# Tuning a minibinder against an archaeal cyclophilin-like domain

The target is a cyclophilin TM1367-like domain-containing protein from a Thermoprotei archaeon, and the sequence used may be just one domain of it.

Target sequence: MAIPRGAWVEVPIGEFEREAEAILSEAERRAGGGGLPEGVEITFRRLPPGFRLLPGWLEGALPIPSGPIYGSEAIAVVGGREVPLGELLIVGMYDGASGQGVLLRDEEIEPQVEGVRRAARALLAGALELR

Starting binder, 84 residues: SRREDLRELIRLAEEAIEAVEDGDDEEFERKIREIRRSPISPIAPKLIKVLEGYSKAVRKGNRQDALVYFLALRLIIRHLEREA

Backbone model:
């Protein structure tokens, strides 16, 4: 699905980290909130600085940033065991050289939150079907 | 002029992104052909690769890749705007 017009905002780097952190923390809270299957919790691991989802040639595509994706990896905790969900929460990307960042608006955050929750539900549903 | 060429490249990039959002493959390919003719080198060919990556991610329903390509495109366009 394509990203609709108006689903992002450009921000100066000085504001980016604070705003990105606020958006990501709230998204994590919503994704890990109530209504998950019994025995399933979700925890998050922040993506390391410089994390890139796409091939390294993207970094050299233009004289522009290979700045880190600001986001986290969703991990289910079932019976004390961590089970990666294969889902990320991605809220933005920034370019230290130009001093600019791009943040996603809530309309692109909300579907990611639901994707994490859907994956968690599917994990337990699959186990029940095998019984 | 170079300034005019940069503004045209920005316009074409935006229109290509809109074509992806509209699911209009024919329009997208037209914009790629126009971008390929841009005198702004080496930026235009590299921009094409990123645009094609975005289009492919959207077609495959790979939301994570699409988000990352899209974010990269916004930063590239911002860079071009600062140069223009």
């Amino acid at each position: 699905m394509a990203i609709p017009r108006g689903a992002w905002v450009e921000v100066p780097i000085g504001e980016f980290e604070r705003e990105a952190e606020a958006i990501l923390s709230e998204a994590e809270r919503r994704a890990g909130g109530g209504g998950l299957p019994e025995g399933v919790e979700i925890t998050f691991r922040r993506l390391p600085p410089g994390f890139r989802l796409l091939p390294g040639w993207l970094e050299g595509a233009l004289p522009i940033p290979s700045g880190p994706i600001y986001g986290s990896e969703a991990i289910a905790v079932v019976g004390g065991r961590e089970v990666p969900l294969g889902e990320l929460l991605i809220v933005g990307m920034y370019d230290g050289a130009s001093g600019q960042g791009v943040l996603l608006r809530d309309e692109e955050i909300e579907p990611q939150v639901e994707g994490v929750r859907r994956a968690a539900r599917a994990l337990l549903a699959g186990a029940l079907e095998l019984r | 002029s170079r300034r005019e060429d940069l503004r045209e490249l920005i316009r074409l990039a935006e229109e290509a992104i809109e074509a992806v959002e509209d699911g209009d493959d024919e329009e997208f390919e037209r914009k790629i052909r126009e971008i390929r003719r841009s005198p702004i080198s080496p930026i235009a060919p590299k921009l094409i690769k990123v645009l094609e990556g975005y289009s492919k991610a959207v077609r495959k329903g790979n939301r994570q890749d699409a988000l990352v390509y899209f974010l990269a495109l916004r930063l590239i366009i911002r860079h071009l705007e600062r140069e223009a």

The target's site centres on strands carrying W8, L88, I90, M93, V102 and L104. Around them lie the N-terminal tail, the loop residues from L53 to S66, and a helix bearing E108, P111 and Q112. The binder meets this surface mainly with helices 3 and 4.

All structures and effects on binding here are computational calls from a model's assessment of the interface, not measurements. Each mutant is built on the current lead, initially the starting design.

## V58W and L75Y

Binder V58, in helix 3, rests on target M1 and A2, while L75, in helix 4, covers target M93, Y94, D95, G101 and V102. Once this mutant is considered, binding is expected to fall sharply below the current lead's. The model cannot place it reliably. Either aromatic ring may be too bulky for its site, and both replacements are dropped.

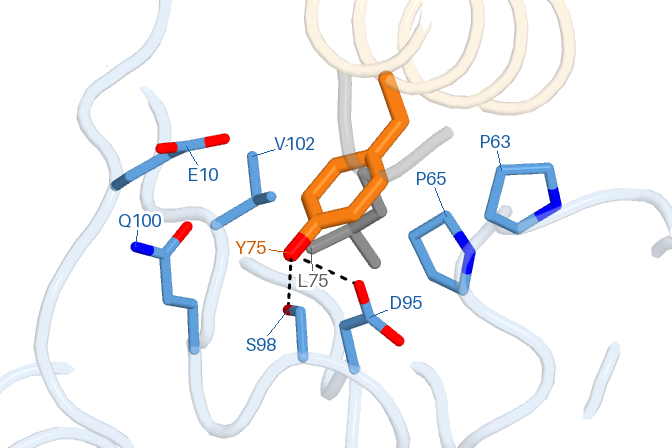
Binder L75Y near target D95 and V102, with the old side chain gray, the new one orange and target residues blue. These views use one predicted model apiece and draw its polar contacts as dashes; the description keeps to bonds found in a majority of the models.

## K49N, F70V and L75V

Binder K49 lies against target W57, F70 against target I3 and W8, and L75 on the strands. Were the binder to take on these replacements, the predicted result would be a large loss of binding. No dependable placement emerges. The valines plausibly leave hydrophobic surface uncovered, though K49N could contribute. The lead stands.

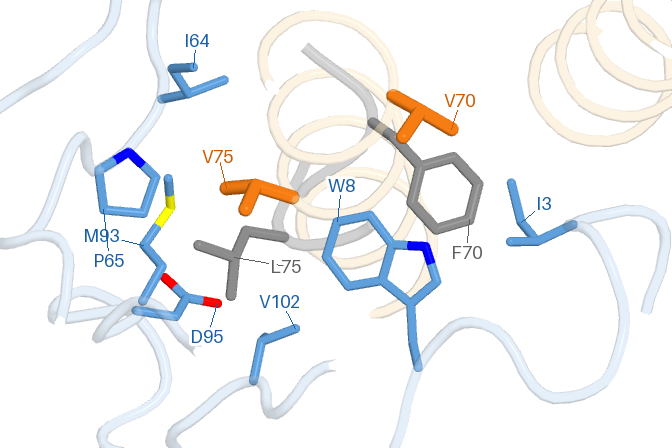
Binder L75V and F70V with target I3, W8, M93 and V102.

## Q64G

Binder Q64, in helix 4, leans on target L88 and I90. Relative to the current lead, Q64G weakens the predicted association. Glycine only grazes I90, and a new contact between binder A72 and target M93 does not compensate. Losing the side chain probably costs both packing and helix stability, so glutamine stays.

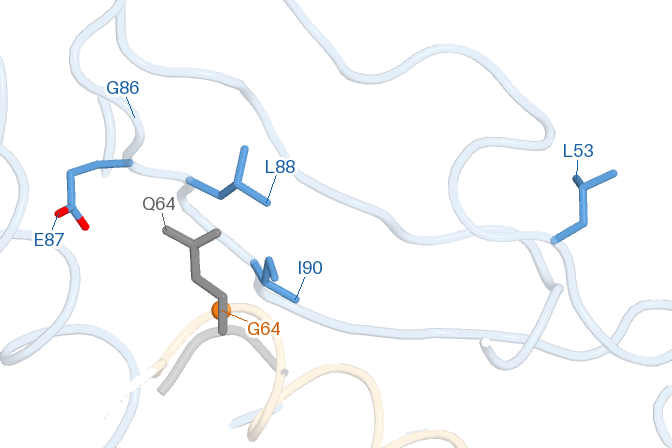
Binder Q64G beside target L88 and I90.

## E18Y and D65E

Binder E18, in helix 1, forms a salt bridge with target R5, and binder D65 touches target L54. With this mutant, binding is expected to stay about level. Y18 lies against R5, while E65 finds no lasting partner. These contacts may matter little, or their changes may cancel. Neither replacement is kept.

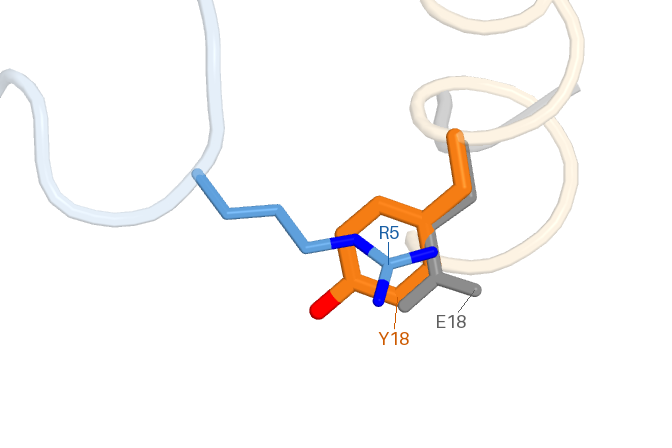
Binder E18Y beside target R5.

## K46F and R63H

Binder K46 hydrogen-bonds to the backbone of target G60 and touches A61. Binder R63 pairs with target E108 and rests on P111. Were the binder to adopt both replacements, predicted binding would drop steeply. The model settles on no reliable arrangement. Phenylalanine cannot donate that hydrogen bond, and histidine is shorter than arginine and mostly neutral, so either could be responsible. Both are discarded.

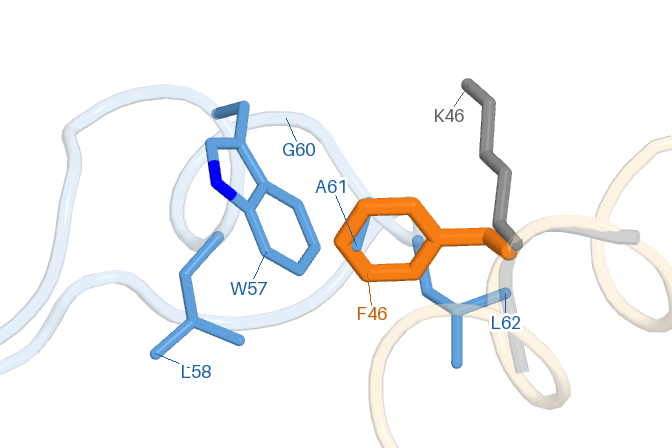
Binder K46F, laid onto the earlier design's pose, near target G60, A61 and L62.

## R78I

Binder R78, late in helix 4, lies against target Q100. Relative to the current lead, R78I strengthens the modelled association. Isoleucine keeps Q100 and adds target E10. Although both partners are polar, their side chains have aliphatic stems, which a compact hydrophobic group probably covers well. This mutant becomes the lead.

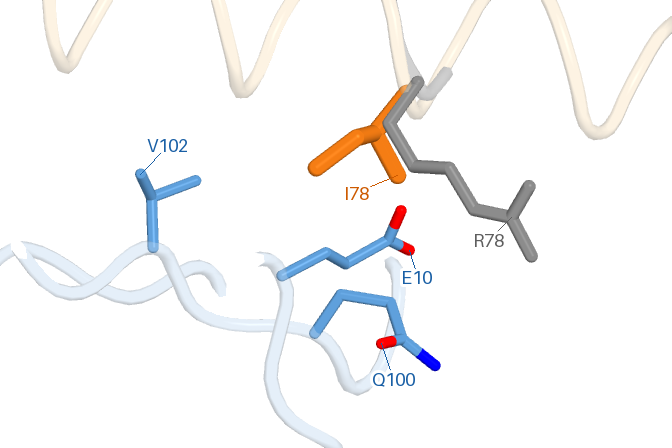
Binder R78I with target E10, Q100 and V102.

## R63I, Y69F and I78N

Binder R63 pairs with target E108, Y69 touches target L54, and I78 spans target E10 and Q100. Once these replacements are made, binding is expected to decrease greatly. I63 rests on target M1, F69 moves to W57 and L58, and N78 retains only E10. Binder E18 also loses target R5. The missing salt bridges and thinner packing at 78 are plausible causes, and the mutant is set aside.

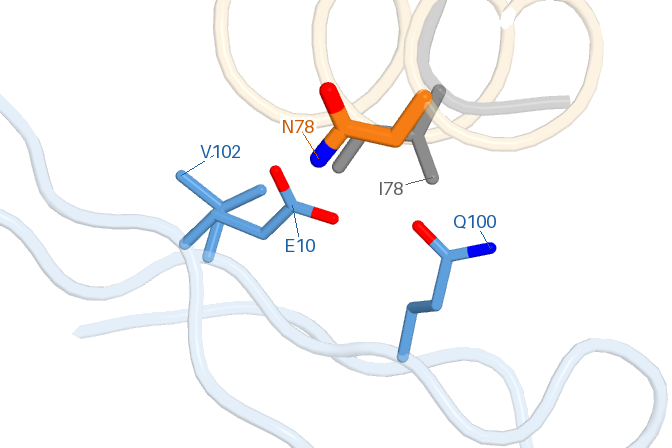
Binder I78N with target E10, Q100 and V102.

## F70V and R82F

Binder F70 sits on target I3 and W8, whereas R82 just brushes target S98 and Q100. Were the binder to carry this pair, the computed result would be weaker binding. It docks differently, with F82 on target R5 and G6 and V70 making no persistent contact. Valine may be too short to anchor the original arrangement, or F82 may favor the new one. The lead is unchanged.

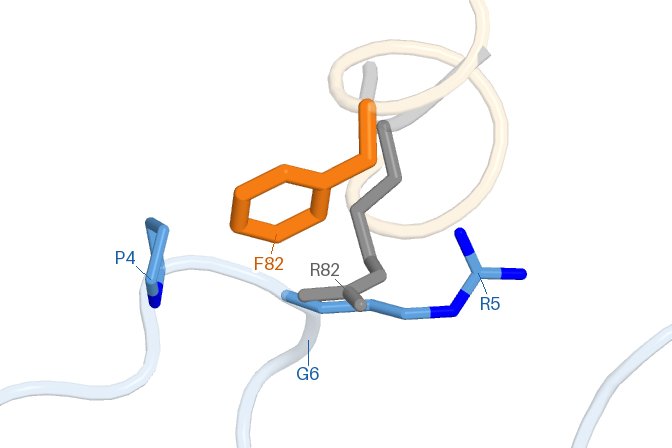
Binder R82F near target P4, R5 and G6, with the old binder laid onto the new pose.

## R63Q, Q64M and A66G

Binder R63 pairs with target E108, Q64 covers target L88 and I90, and A66 grazes target M1. Relative to the current lead, this mutant weakens the predicted association. M64 keeps its partners, but Q63 only skims P111 and Q112, and G66 loses touch. Binder E18, Y54 and V58 also lose contacts near the target's N-terminus. The lost charge and a more flexible helix are likely contributors. Nothing is carried forward.

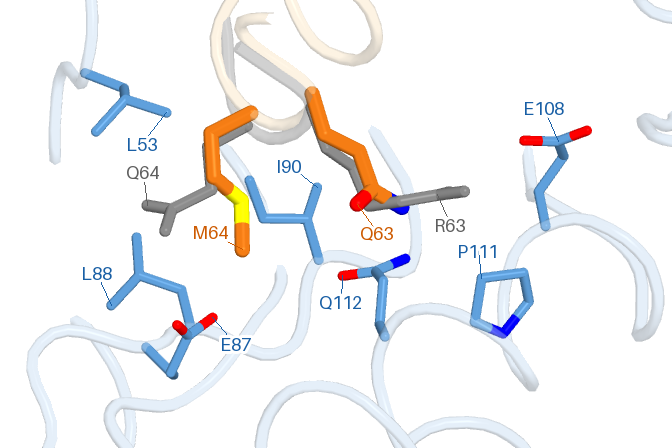
Binder Q64M and R63Q with target L88, I90, E108, P111 and Q112.

## E21N, K46D and R82Q

In the current lead, binder E21 touches target A2 and I3, K46 touches target A61 and L62, and R82 skims target S98 and Q100. With this mutant, binding is expected to increase. Each new residue hydrogen-bonds to target backbone: N21 to I3, D46 to A61 and L62, and Q82 to S98. Shorter polar side chains seem to suit these exposed loops, though their individual shares are unknown. All three enter the lead.

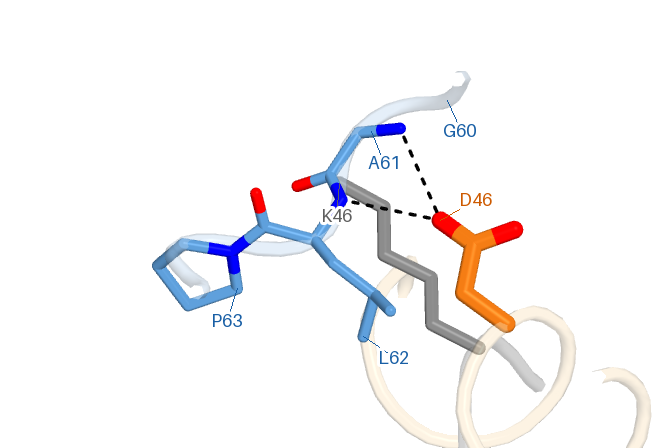
Binder K46D beside target G60, A61, L62 and P63.

## Y69F and I78M

Binder Y69 now contacts target L54 and W57, and I78 sits on target E10 and Q100. Were both replaced, the predicted result would be a loss of binding. M78 keeps its partners, but F69 has no stable contact. Binder R74 gains a salt bridge with target E10, while binder Y54, V58 and Q82 lose contacts. The missing hydroxyl or the more flexible methionine may subtly reseat the binder. Neither is retained.

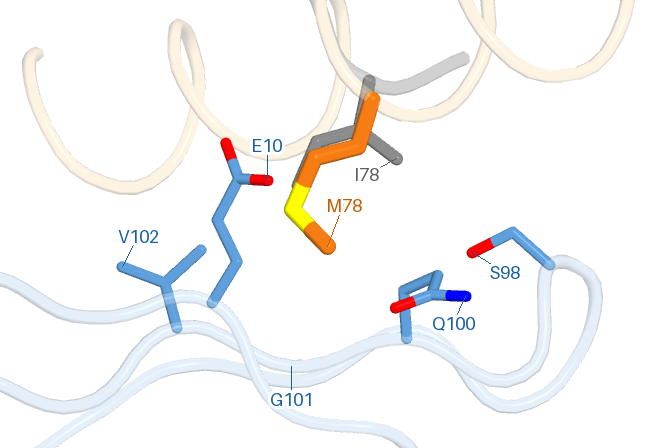
Binder I78M with target E10, Q100 and V102.

## Y54I and Q82S

Binder Y54 and Q82 hydrogen-bond to the backbone of target I3 and S98, respectively. Relative to the current lead, this pair lowers the modelled affinity. I54 touches I3 but has no hydroxyl, and S82 is apparently too short to reach S98. Binder N21 and L67 also lose packing on the target's tail. New contacts from binder Q64 to target E87 and binder I76 to target L62 fall short, and the lead stays.

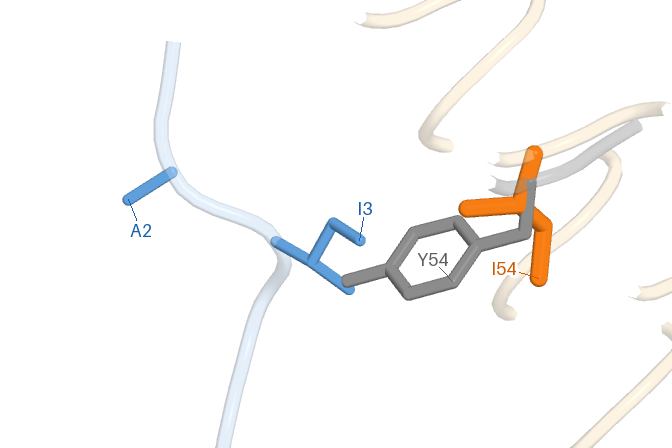
Binder Y54I beside target A2 and I3.

## Q64R and L67I

Binder Q64 rests on target L88 and I90, and L67 on target I3, L104, E108 and Q112. Once this mutant is considered, binding is expected to improve. R64 lies along L53 and L88, while I67 gives up E108 and takes over I90. The pair probably covers this hydrophobic patch better, with arginine contributing its long stem. Both are carried forward.

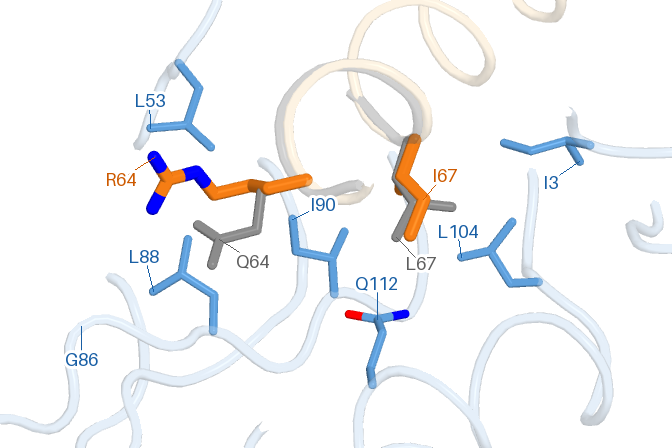
Binder L67I and Q64R with target I3, L53, L88, I90 and L104.

## E18D

Binder E18 forms a salt bridge with target R5. Were the binder to take on E18D, predicted binding would hardly change. Aspartate keeps the bridge. Together with the earlier tyrosine, this suggests a tolerant position. The lead retains glutamate.

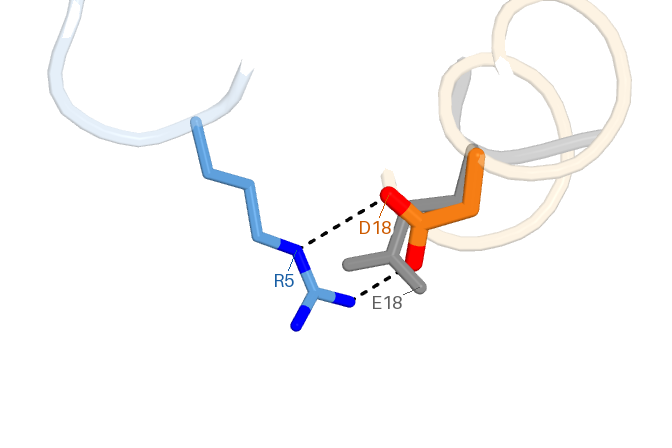
Binder E18D beside target R5.

## Y69M and H79Y

Binder Y69 now lies on target P55, and H79 on target P63. Relative to the current lead, this mutant greatly weakens the predicted association. Y79 still meets P63, but M69 only brushes P55 and the binder shifts. Binder D46 picks up target L58 and binder R63 pairs with target E87, while binder N21 and Y54 lose their hydrogen bonds to target I3. Releasing the tail may explain the loss, though the trigger is unclear. Both replacements are dropped.

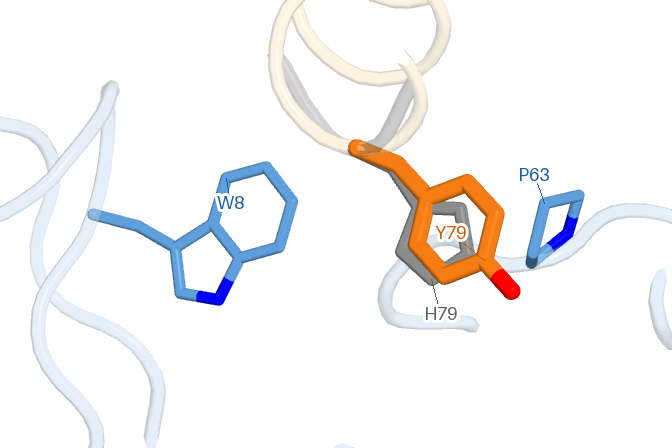
Binder H79Y near target W8 and P63, with the old binder laid onto the new pose.

## K49I, A72S and H79R

Binder K49 touches target W57, A72 grazes target L54 and M93, and H79 rests on target P63. With this mutant, binding is expected to increase. I49 settles on target L62 and I64, R79 forms a salt bridge with target D95, and S72 makes only glancing contacts. Hydrophobic packing and charge pairing are the likely gains, though neither is tested alone. This becomes the lead.

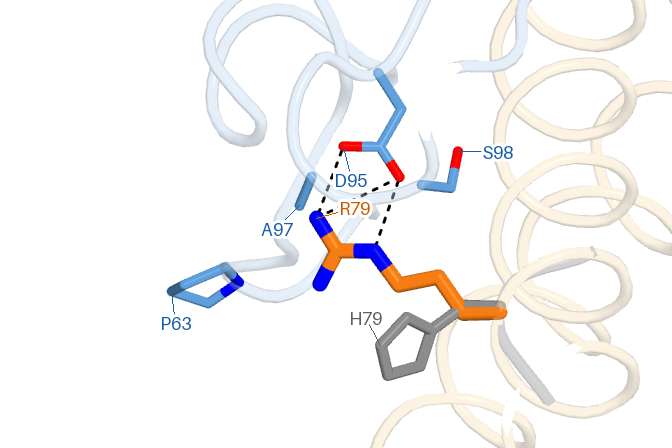
Binder H79R with target P63, D95, A97 and S98.

## The final design

This last lead is the best overall, with a confidently modelled interface and predicted binding far better than the start's. It carries E21N, K46D, K49I, Q64R, L67I, A72S, R78I, H79R and R82Q.

Final sequence: SRREDLRELIRLAEEAIEAVNDGDDEEFERKIREIRRSPISPIAPDLIIVLEGYSKAVRKGNRRDAIVYFLSLRLIIIRLEQEA

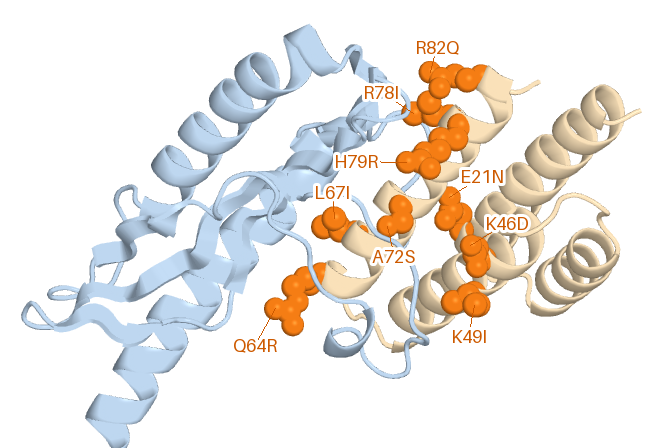
The final complex, with the target pale blue, the binder pale orange and side chains that differ from the start as orange spheres.

## What this target wants

The predictions favor a hydrophobic face on binder helix 4: I67 against target I3, I90 and L104, F70 against W8, and L71 and L75 over M93 and V102. Binder I78 extends this face onto target E10 and Q100, and binder I49 covers target L62 and I64. Binder position 64 suits a long side chain lying on target L88.

Around the rim, the favored designs pair binder R63 with target E108 and binder R79 with target D95. They also hydrogen-bond to target backbone, at I3 through binder N21 and Y54, and at S98 through binder Q82. Binder position 18 appears forgiving.

The predictions argue against glycine at binder position 64. Every mutant replacing binder R63, Y69, F70 or L75 also fares worse, as do those losing the hydrogen bond from binder Y54, although all of these carry other changes that may share the blame.